# Substitutions in a minibinder against a bacterial phage tail assembly protein

The starting design was an 82-residue, three-helix minibinder against a phage tail assembly protein from bacteria. Structures and binding effects alike were computed, not measured, and may be mistaken.

Target: MSRLLTKEEILRGTNKTEKVFIKELGGEIEIRPLNEEQWAEIEAKIGIDIDFDVVYDKDGKPDIEKTKQNFKMKLDVEQIQKIEFEKLLLACKYGMTMGIKEEELRKISPPGIVKKIANAVFKISEVSEDQLKELKMFRE

Starting design: MSIVLKIALKLLKKQFPHFAKMLKDKKSKEEREKLAEDFKKDSRELVKSFVEYLGSDDEEEKKQVEELMDAFDEAVDEEAAQ

Here is the predicted structure of the unmutated complex.
Amino acid sequence: MSRLLTKEEILRGTNKTEKVFIKELGGEIEIRPLNEEQWAEIEAKIGIDIDFDVVYDKDGKPDIEKTKQNFKMKLDVEQIQKIEFEKLLLACKYGMTMGIKEEELRKISPPGIVKKIANAVFKISEVSEDQLKELKMFRE
Amino acid sequence: MSIVLKIALKLLKKQFPHFAKMLKDKKSKEEREKLAEDFKKDSRELVKSFVEYLGSDDEEEKKQVEELMDAFDEAVDEEAAQ
Repeated sequence: MSRLLTKEEILRGTNKTEKVFIKELGGEIEIRPLNEEQWAEIEAKIGIDIDFDVVYDKDGKPDIEKTKQNFKMKLDVEQIQKIEFEKLLLACKYGMTMGIKEEELRKISPPGIVKKIANAVFKISEVSEDQLKELKMFRE
Repeated sequence: MSIVLKIALKLLKKQFPHFAKMLKDKKSKEEREKLAEDFKKDSRELVKSFVEYLGSDDEEEKKQVEELMDAFDEAVDEEAAQ
């Protein structure tokens, strides 16, 4: 008979941490997986719904310039990038085991360290998308 | 997933149903292969134009876009072979 998990086991989760080596800083940091509420908060940040269409010419070929015009009418790239950065900051805030604030993370030099940490947090939280899985979605 | 990669994926997800629709009228192996080759070329040109427009300077990001386009090319060839 497979055993039933206790409430305590469910609430504890995997309770795994990992260390991430930060080459630029010459040391390691410790990270932990996001929980359900933290993931929901990150997903609830104003994310840009990337909703634009490919525009086709009369021969069925993509019209690159008209497609770009459609994209530009719908989306502001700088605003999109700022919103994505805010998501990365939250991932670091919740995923790093040290007590660190968003305002402190914003000041880290050189650039890219926040993104590196956030991506590692997403990976151990098992919320990263697999590019090979996306391949199969083309045919669905 | 980076924003550049999300946009590339969105473009390719729009392209594939369009390819499948155009493929319905092609009966010969030669016609299906030609449509597939033209479609892969057009799709890659479209994606690369957007990557350039978005100003990506992250080499890992560019590598991921290339991998995504390679996967799309395989899906197109598989569909054409049916």

Helix 1 lay along target Ile50, Phe52 and Tyr56, helix 2 covered target Pro62 through Lys72, and helices 1 and 3 met target Phe138 and Arg139. Each design below was made from the best so far, the incumbent, and compared with it. All substitutions were in the binder.

## Tryptophan in place of Leu12, methionine in place of Lys13, tyrosine in place of Ala71

This design ranked worse. Tyr71 in helix 3 reached target Leu132 and Leu135, and both helix 1 replacements still touched target Phe138. Uncharged Met13, however, lost the salt bridge to target Glu134, which may have offset the added packing.

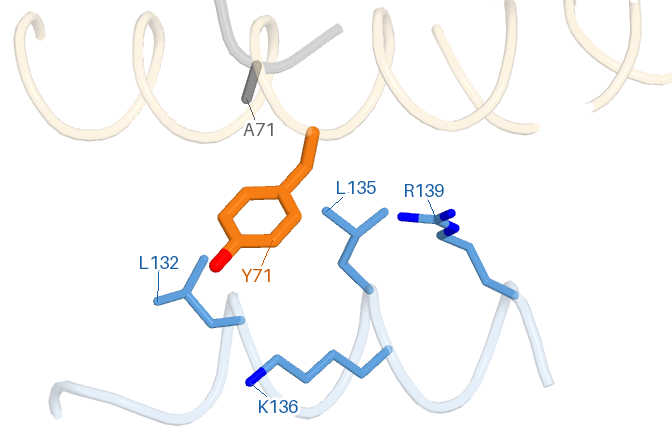
Tyrosine (orange) in place of Ala71 (gray), with target Leu132 and Leu135 (blue). Here and below, any dashes link polar atoms that lie close in one sampled model; the text follows the consensus of the predictions, so the two can differ.

## Tryptophan in place of Phe50, glutamine in place of Glu79

The pair was predicted to diminish binding. Phe50 in helix 2 had nestled among target Phe52, Thr67, Lys68 and Phe71; the bulkier tryptophan met only target Phe71 and Leu75. Neutral Gln79 in helix 3 also gave up a salt bridge to target Arg139.

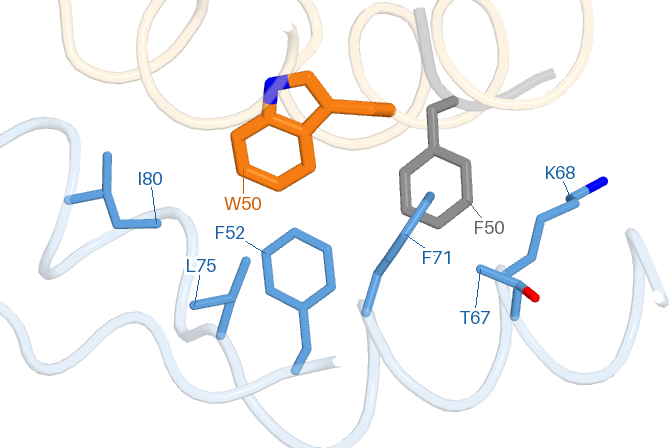
Tryptophan in place of Phe50, with target Phe52, Phe71 and Leu75.

## Methionine in place of Ile7 and Leu11, isoleucine in place of Ala75

The ranking hardly moved. In helix 1, Met7 traded target Phe71 for Leu75 while Met11 picked up target Phe71. In helix 3, Ile75 exchanged target Phe138 for Leu135. Hydrophobic contact seemed merely redistributed.

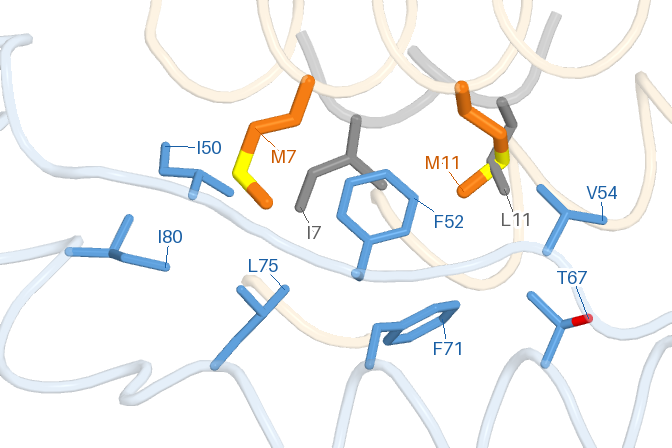
Methionine in place of Ile7 and Leu11, with target Phe52, Phe71 and Leu75.

## Methionine in place of Leu46, threonine in place of Glu67, aspartate in place of Glu79

Predicted binding was essentially unchanged. Met46 kept most of leucine's helix 2 contacts, losing target Thr67. In helix 3, position 67 stayed clear of the target, and Asp79 preserved the salt bridge to target Arg139.

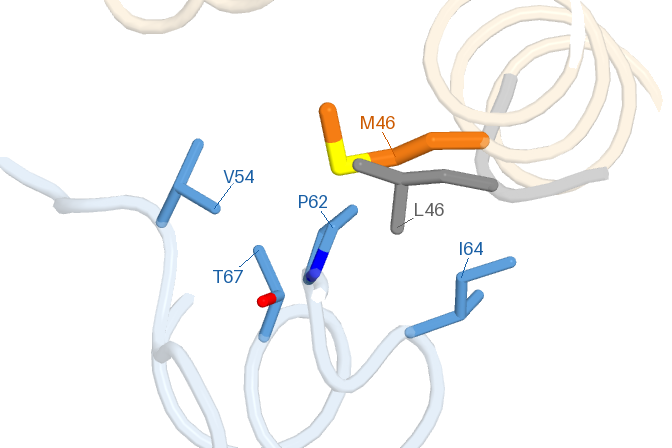
Methionine in place of Leu46, with target Val54, Pro62, Ile64 and Thr67.

## Lysine in place of Leu12, arginine in place of Lys13, glutamate in place of Phe50

This design ranked level with the incumbent. Lys12 still touched target Phe138, and Arg13 swapped its salt bridge for a hydrogen bond to the backbone of target Met137. Glu50 retained only target Phe71; the contacts did not explain why that loss was tolerated.

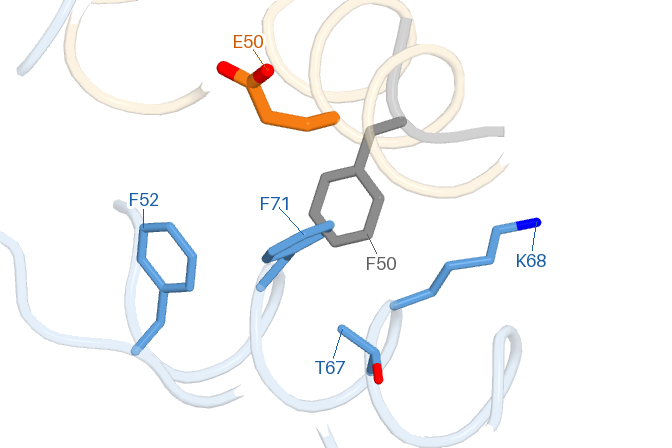
Glutamate in place of Phe50, with target Phe52, Thr67, Lys68 and Phe71.

## Tryptophan in place of Tyr53, methionine in place of Glu79

No clear change in binding was predicted. Trp53 in helix 2 added target Lys68 and Val77 to tyrosine's partners, while Met79 lost the salt bridge to target Arg139. The effects may have cancelled.

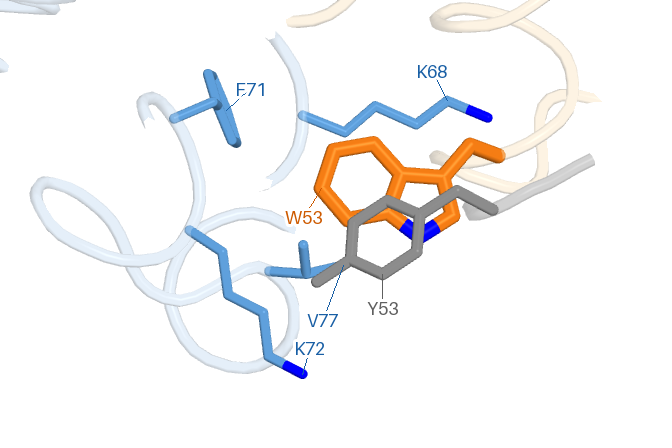
Tryptophan in place of Tyr53, with target Lys68, Phe71, Lys72 and Val77.

## Phenylalanine in place of Lys10, arginine in place of Glu67

This design was predicted to bind better and became the incumbent. Phe10 in helix 1 gave up a hydrogen bond to the backbone of target Ile50 but lay across target Ile50, Asp51 and Phe52, a largely hydrophobic stretch that plausibly suited a ring. Arg67 only grazed target Leu132. Neither substitution was tested alone.

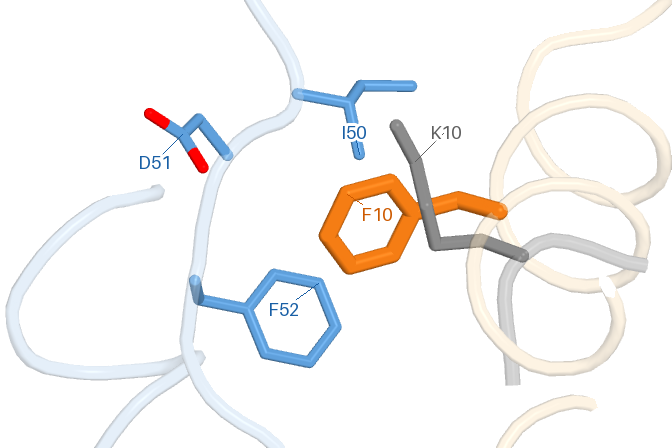
Phenylalanine in place of Lys10, with target Ile50, Asp51 and Phe52.

## Valine in place of Ser2, leucine in place of Met22, isoleucine in place of Leu54

Together these left the ranking about even. Val2, near the N-terminus, found target Phe122, while Leu22 in helix 1 drew back from target Gly60. In helix 2, Ile54 kept a backbone hydrogen bond to target Gln81 but lost target Phe71 and Val77.

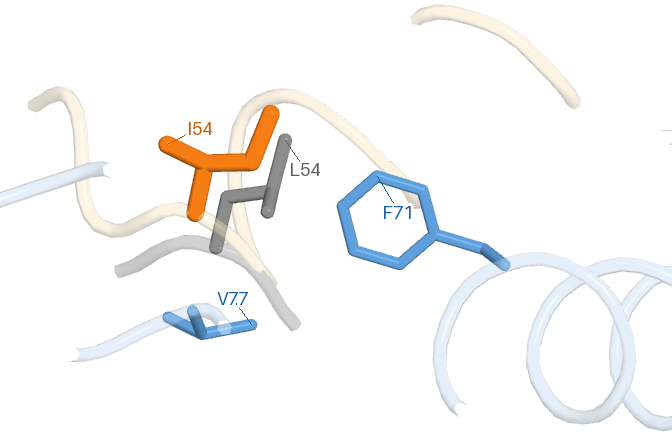
Isoleucine in place of Leu54, with target Phe71 and Val77.

## Methionine in place of Ile3, arginine in place of Lys6

These helix 1 substitutions made little predicted difference. Met3 added contact with target Ile50. Arg6 left that residue for target Ile46 and a salt bridge with target Glu43, but sat near target Lys87, whose like charge may have cancelled the benefit.

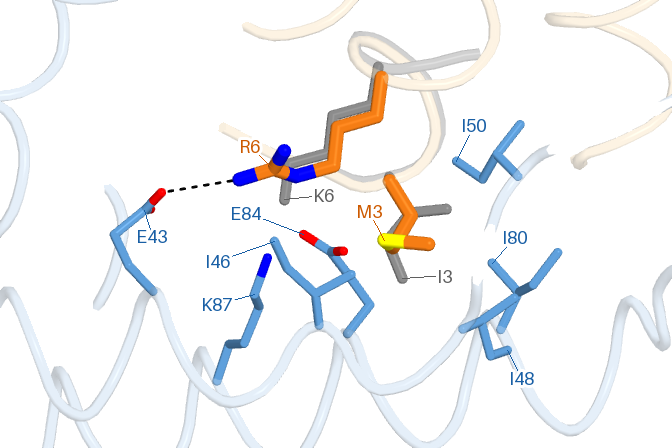
Methionine in place of Ile3 and arginine in place of Lys6, with target Glu43, Ile50 and Lys87.

## Valine in place of Leu11, tryptophan in place of Leu54

The design ranked much like the incumbent. Val11 still touched target Phe52, and the large Trp54 extended to target Ile80. Binder Ser49 and Asp58 lost polar contacts, perhaps balancing that gain.

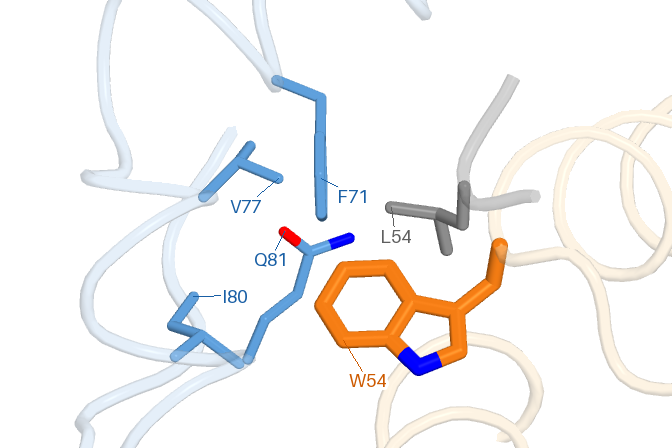
Tryptophan in place of Leu54, with target Phe71, Val77, Ile80 and Gln81.

## Valine in place of Ser2, leucine in place of Tyr53, phenylalanine in place of Glu60

This trio was predicted to boost binding and was carried forward. Val2 again met target Phe122, and the smaller Leu53 kept target Phe71 and Lys72 but lost Lys68 and Val77. In helix 3, where Glu60 had made no lasting contact, phenylalanine rested against target Asn119 and Lys123, and neighbouring Glu61 settled against target Lys115. The wider footprint may have helped.

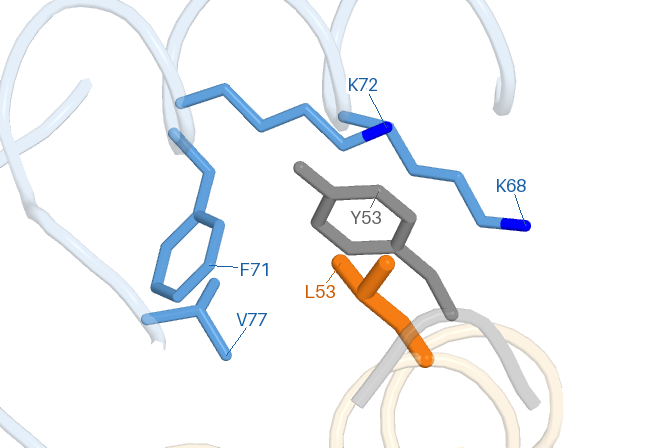
Leucine in place of Tyr53, with target Lys68, Phe71, Lys72 and Val77.

## Alanine in place of Leu46, aspartate in place of Glu61, alanine in place of Phe72

The result ranked worse. Ala46 exchanged target Pro62 and Thr67 for Ile64, and Ala72 in helix 3 touched target Phe138. Asp61 kept the salt bridge to target Lys115 but lost its packing there and a hydrogen bond to target Asn119. Shorter side chains probably filled the interface less well.

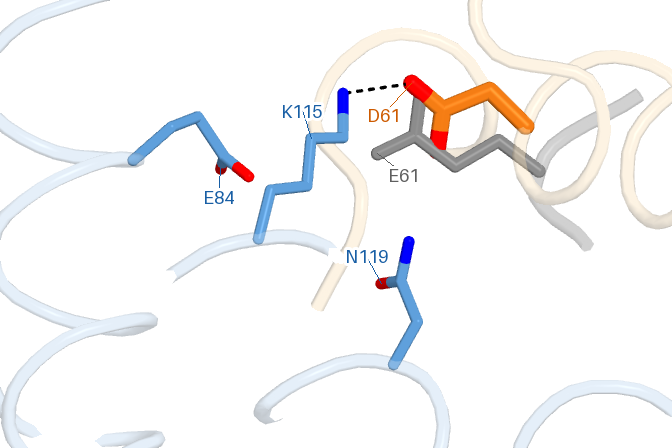
Aspartate in place of Glu61, with target Glu84, Lys115 and Asn119.

## Arginine in place of Lys13, glycine in place of Ala71, methionine in place of Phe72

Predicted binding held steady. Arg13 lost the salt bridge to target Glu134, Gly71 remained at the fringe, and Met72 gained target Phe138, possibly in compensation.

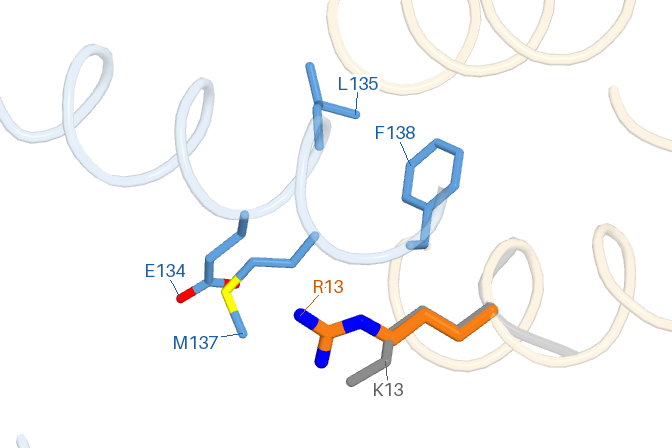
Arginine in place of Lys13, with target Glu134 and Phe138.

## Serine in place of Met1 and Leu9

This design ranked better and took over as incumbent. The N-terminal backbone hydrogen bond moved from target Glu43 to Lys87. In helix 1, Ser9 shed leucine's contacts with target Gln131 and Glu134 but hydrogen-bonded to the backbone of target Leu135, and binder Lys13 bonded to that of target Glu134. A small polar residue may have let this segment sit closer.

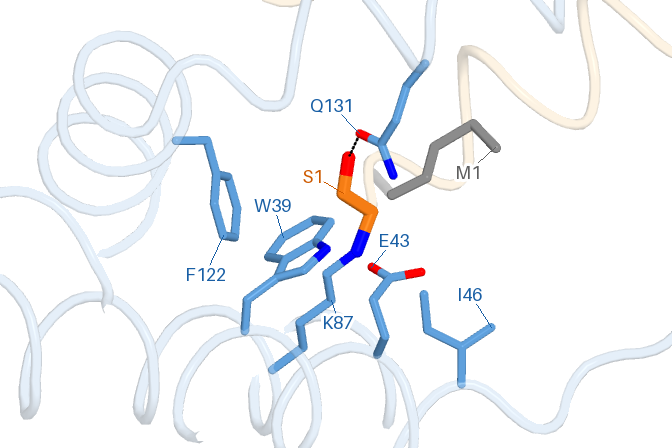
Serine in place of Met1, with target Glu43 and Lys87.

## Valine in place of Ile7, leucine in place of Met22, asparagine in place of Asp58

The design was predicted to bind worse. The shorter Val7 no longer reached target Phe71, and Leu22 loosened from target Gly60. Asn58, in the loop before helix 3, kept the hydrogen bond to target Asn119 but left target Lys115. Any of these losses could have mattered.

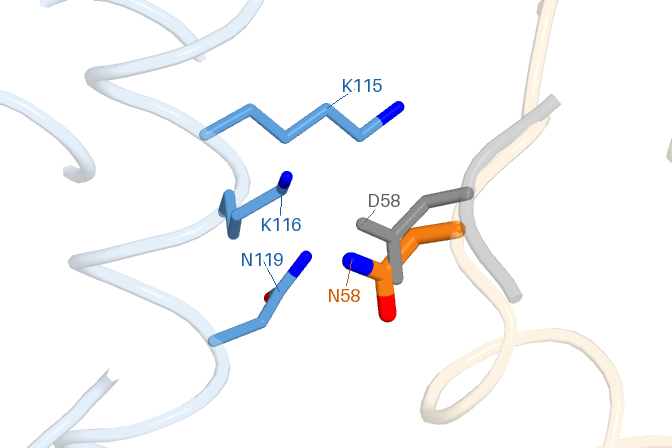
Asparagine in place of Asp58, with target Lys115 and Asn119.

## Alanine in place of Leu54, aspartate in place of Glu61

These substitutions were predicted to diminish binding. Ala54 lost target Phe71, and Asp61 again kept its salt bridge to target Lys115 without packing against it. Both designs containing Asp61 ranked worse, hinting that length mattered, though it was never isolated.

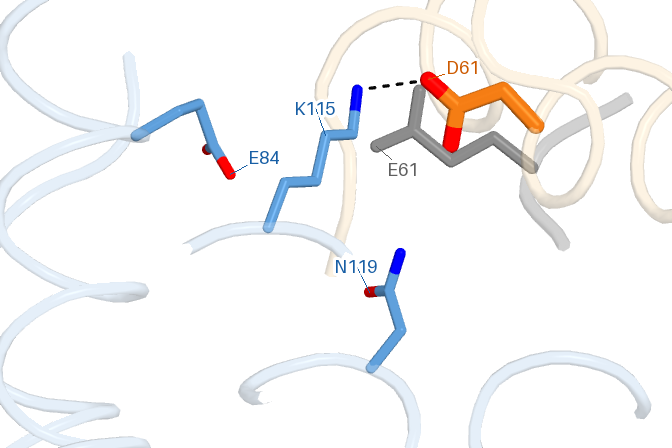
Aspartate in place of Glu61, with target Glu84, Lys115 and Asn119.

## Valine in place of Leu5, asparagine in place of Asp58

This pair ranked worse. Val5 in helix 1, like leucine, only brushed the target, and Asn58 kept aspartate's partners, so the contacts explained little. Removing negative charge beside target Lys115 could account for both Asn58 designs.

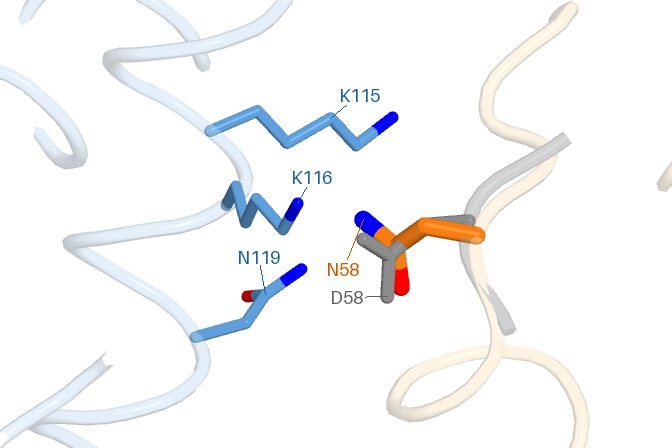
Asparagine in place of Asp58, with target Lys115, Lys116 and Asn119.

## What this target wants from a binder

The best design carried Ser1, Val2, Ser9, Phe10, Leu53, Phe60 and Arg67. It ranked far better than the start, with a confidently predicted interface.

Final design: SVIVLKIASFLLKKQFPHFAKMLKDKKSKEEREKLAEDFKKDSRELVKSFVELLGSDDEFEKKQVERLMDAFDEAVDEEAAQ

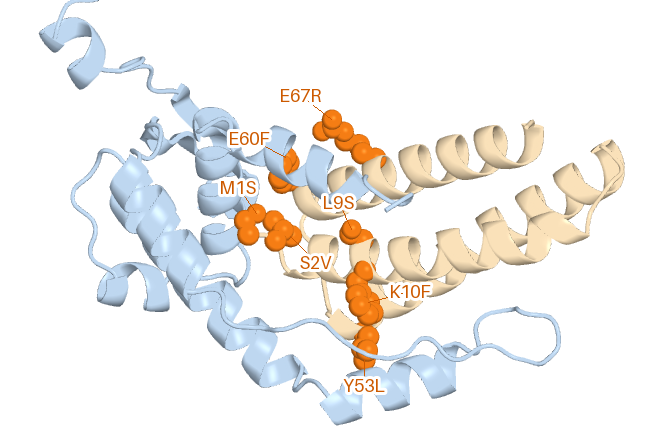
The final complex, with the target pale blue, the binder pale orange and the substituted side chains as orange spheres.

The predictions favored hydrophobic coverage of target Ile50, Phe52 and Phe71, supplied by binder Ile7, Phe10, Leu11, Phe50, Leu53 and Leu54, and of target Phe138, by binder Leu12, Phe16 and Phe72. Around these patches they favored a ring at binder position 60 near target Asn119, a small hydrogen-bonding residue at 9 beside target Leu135, and acidic Asp58 and Glu61 near target Lys115. Binder Arg67 ended up paired with target Glu129, and binder Glu78 and Glu79 with target Arg139.

The predictions disfavored designs that shortened binder positions 7, 46, 54 or 61, or neutralized 58, while extra bulk at 50, 53 or 54 brought no gain. Because substitutions always came in groups, each of these preferences remains an inference.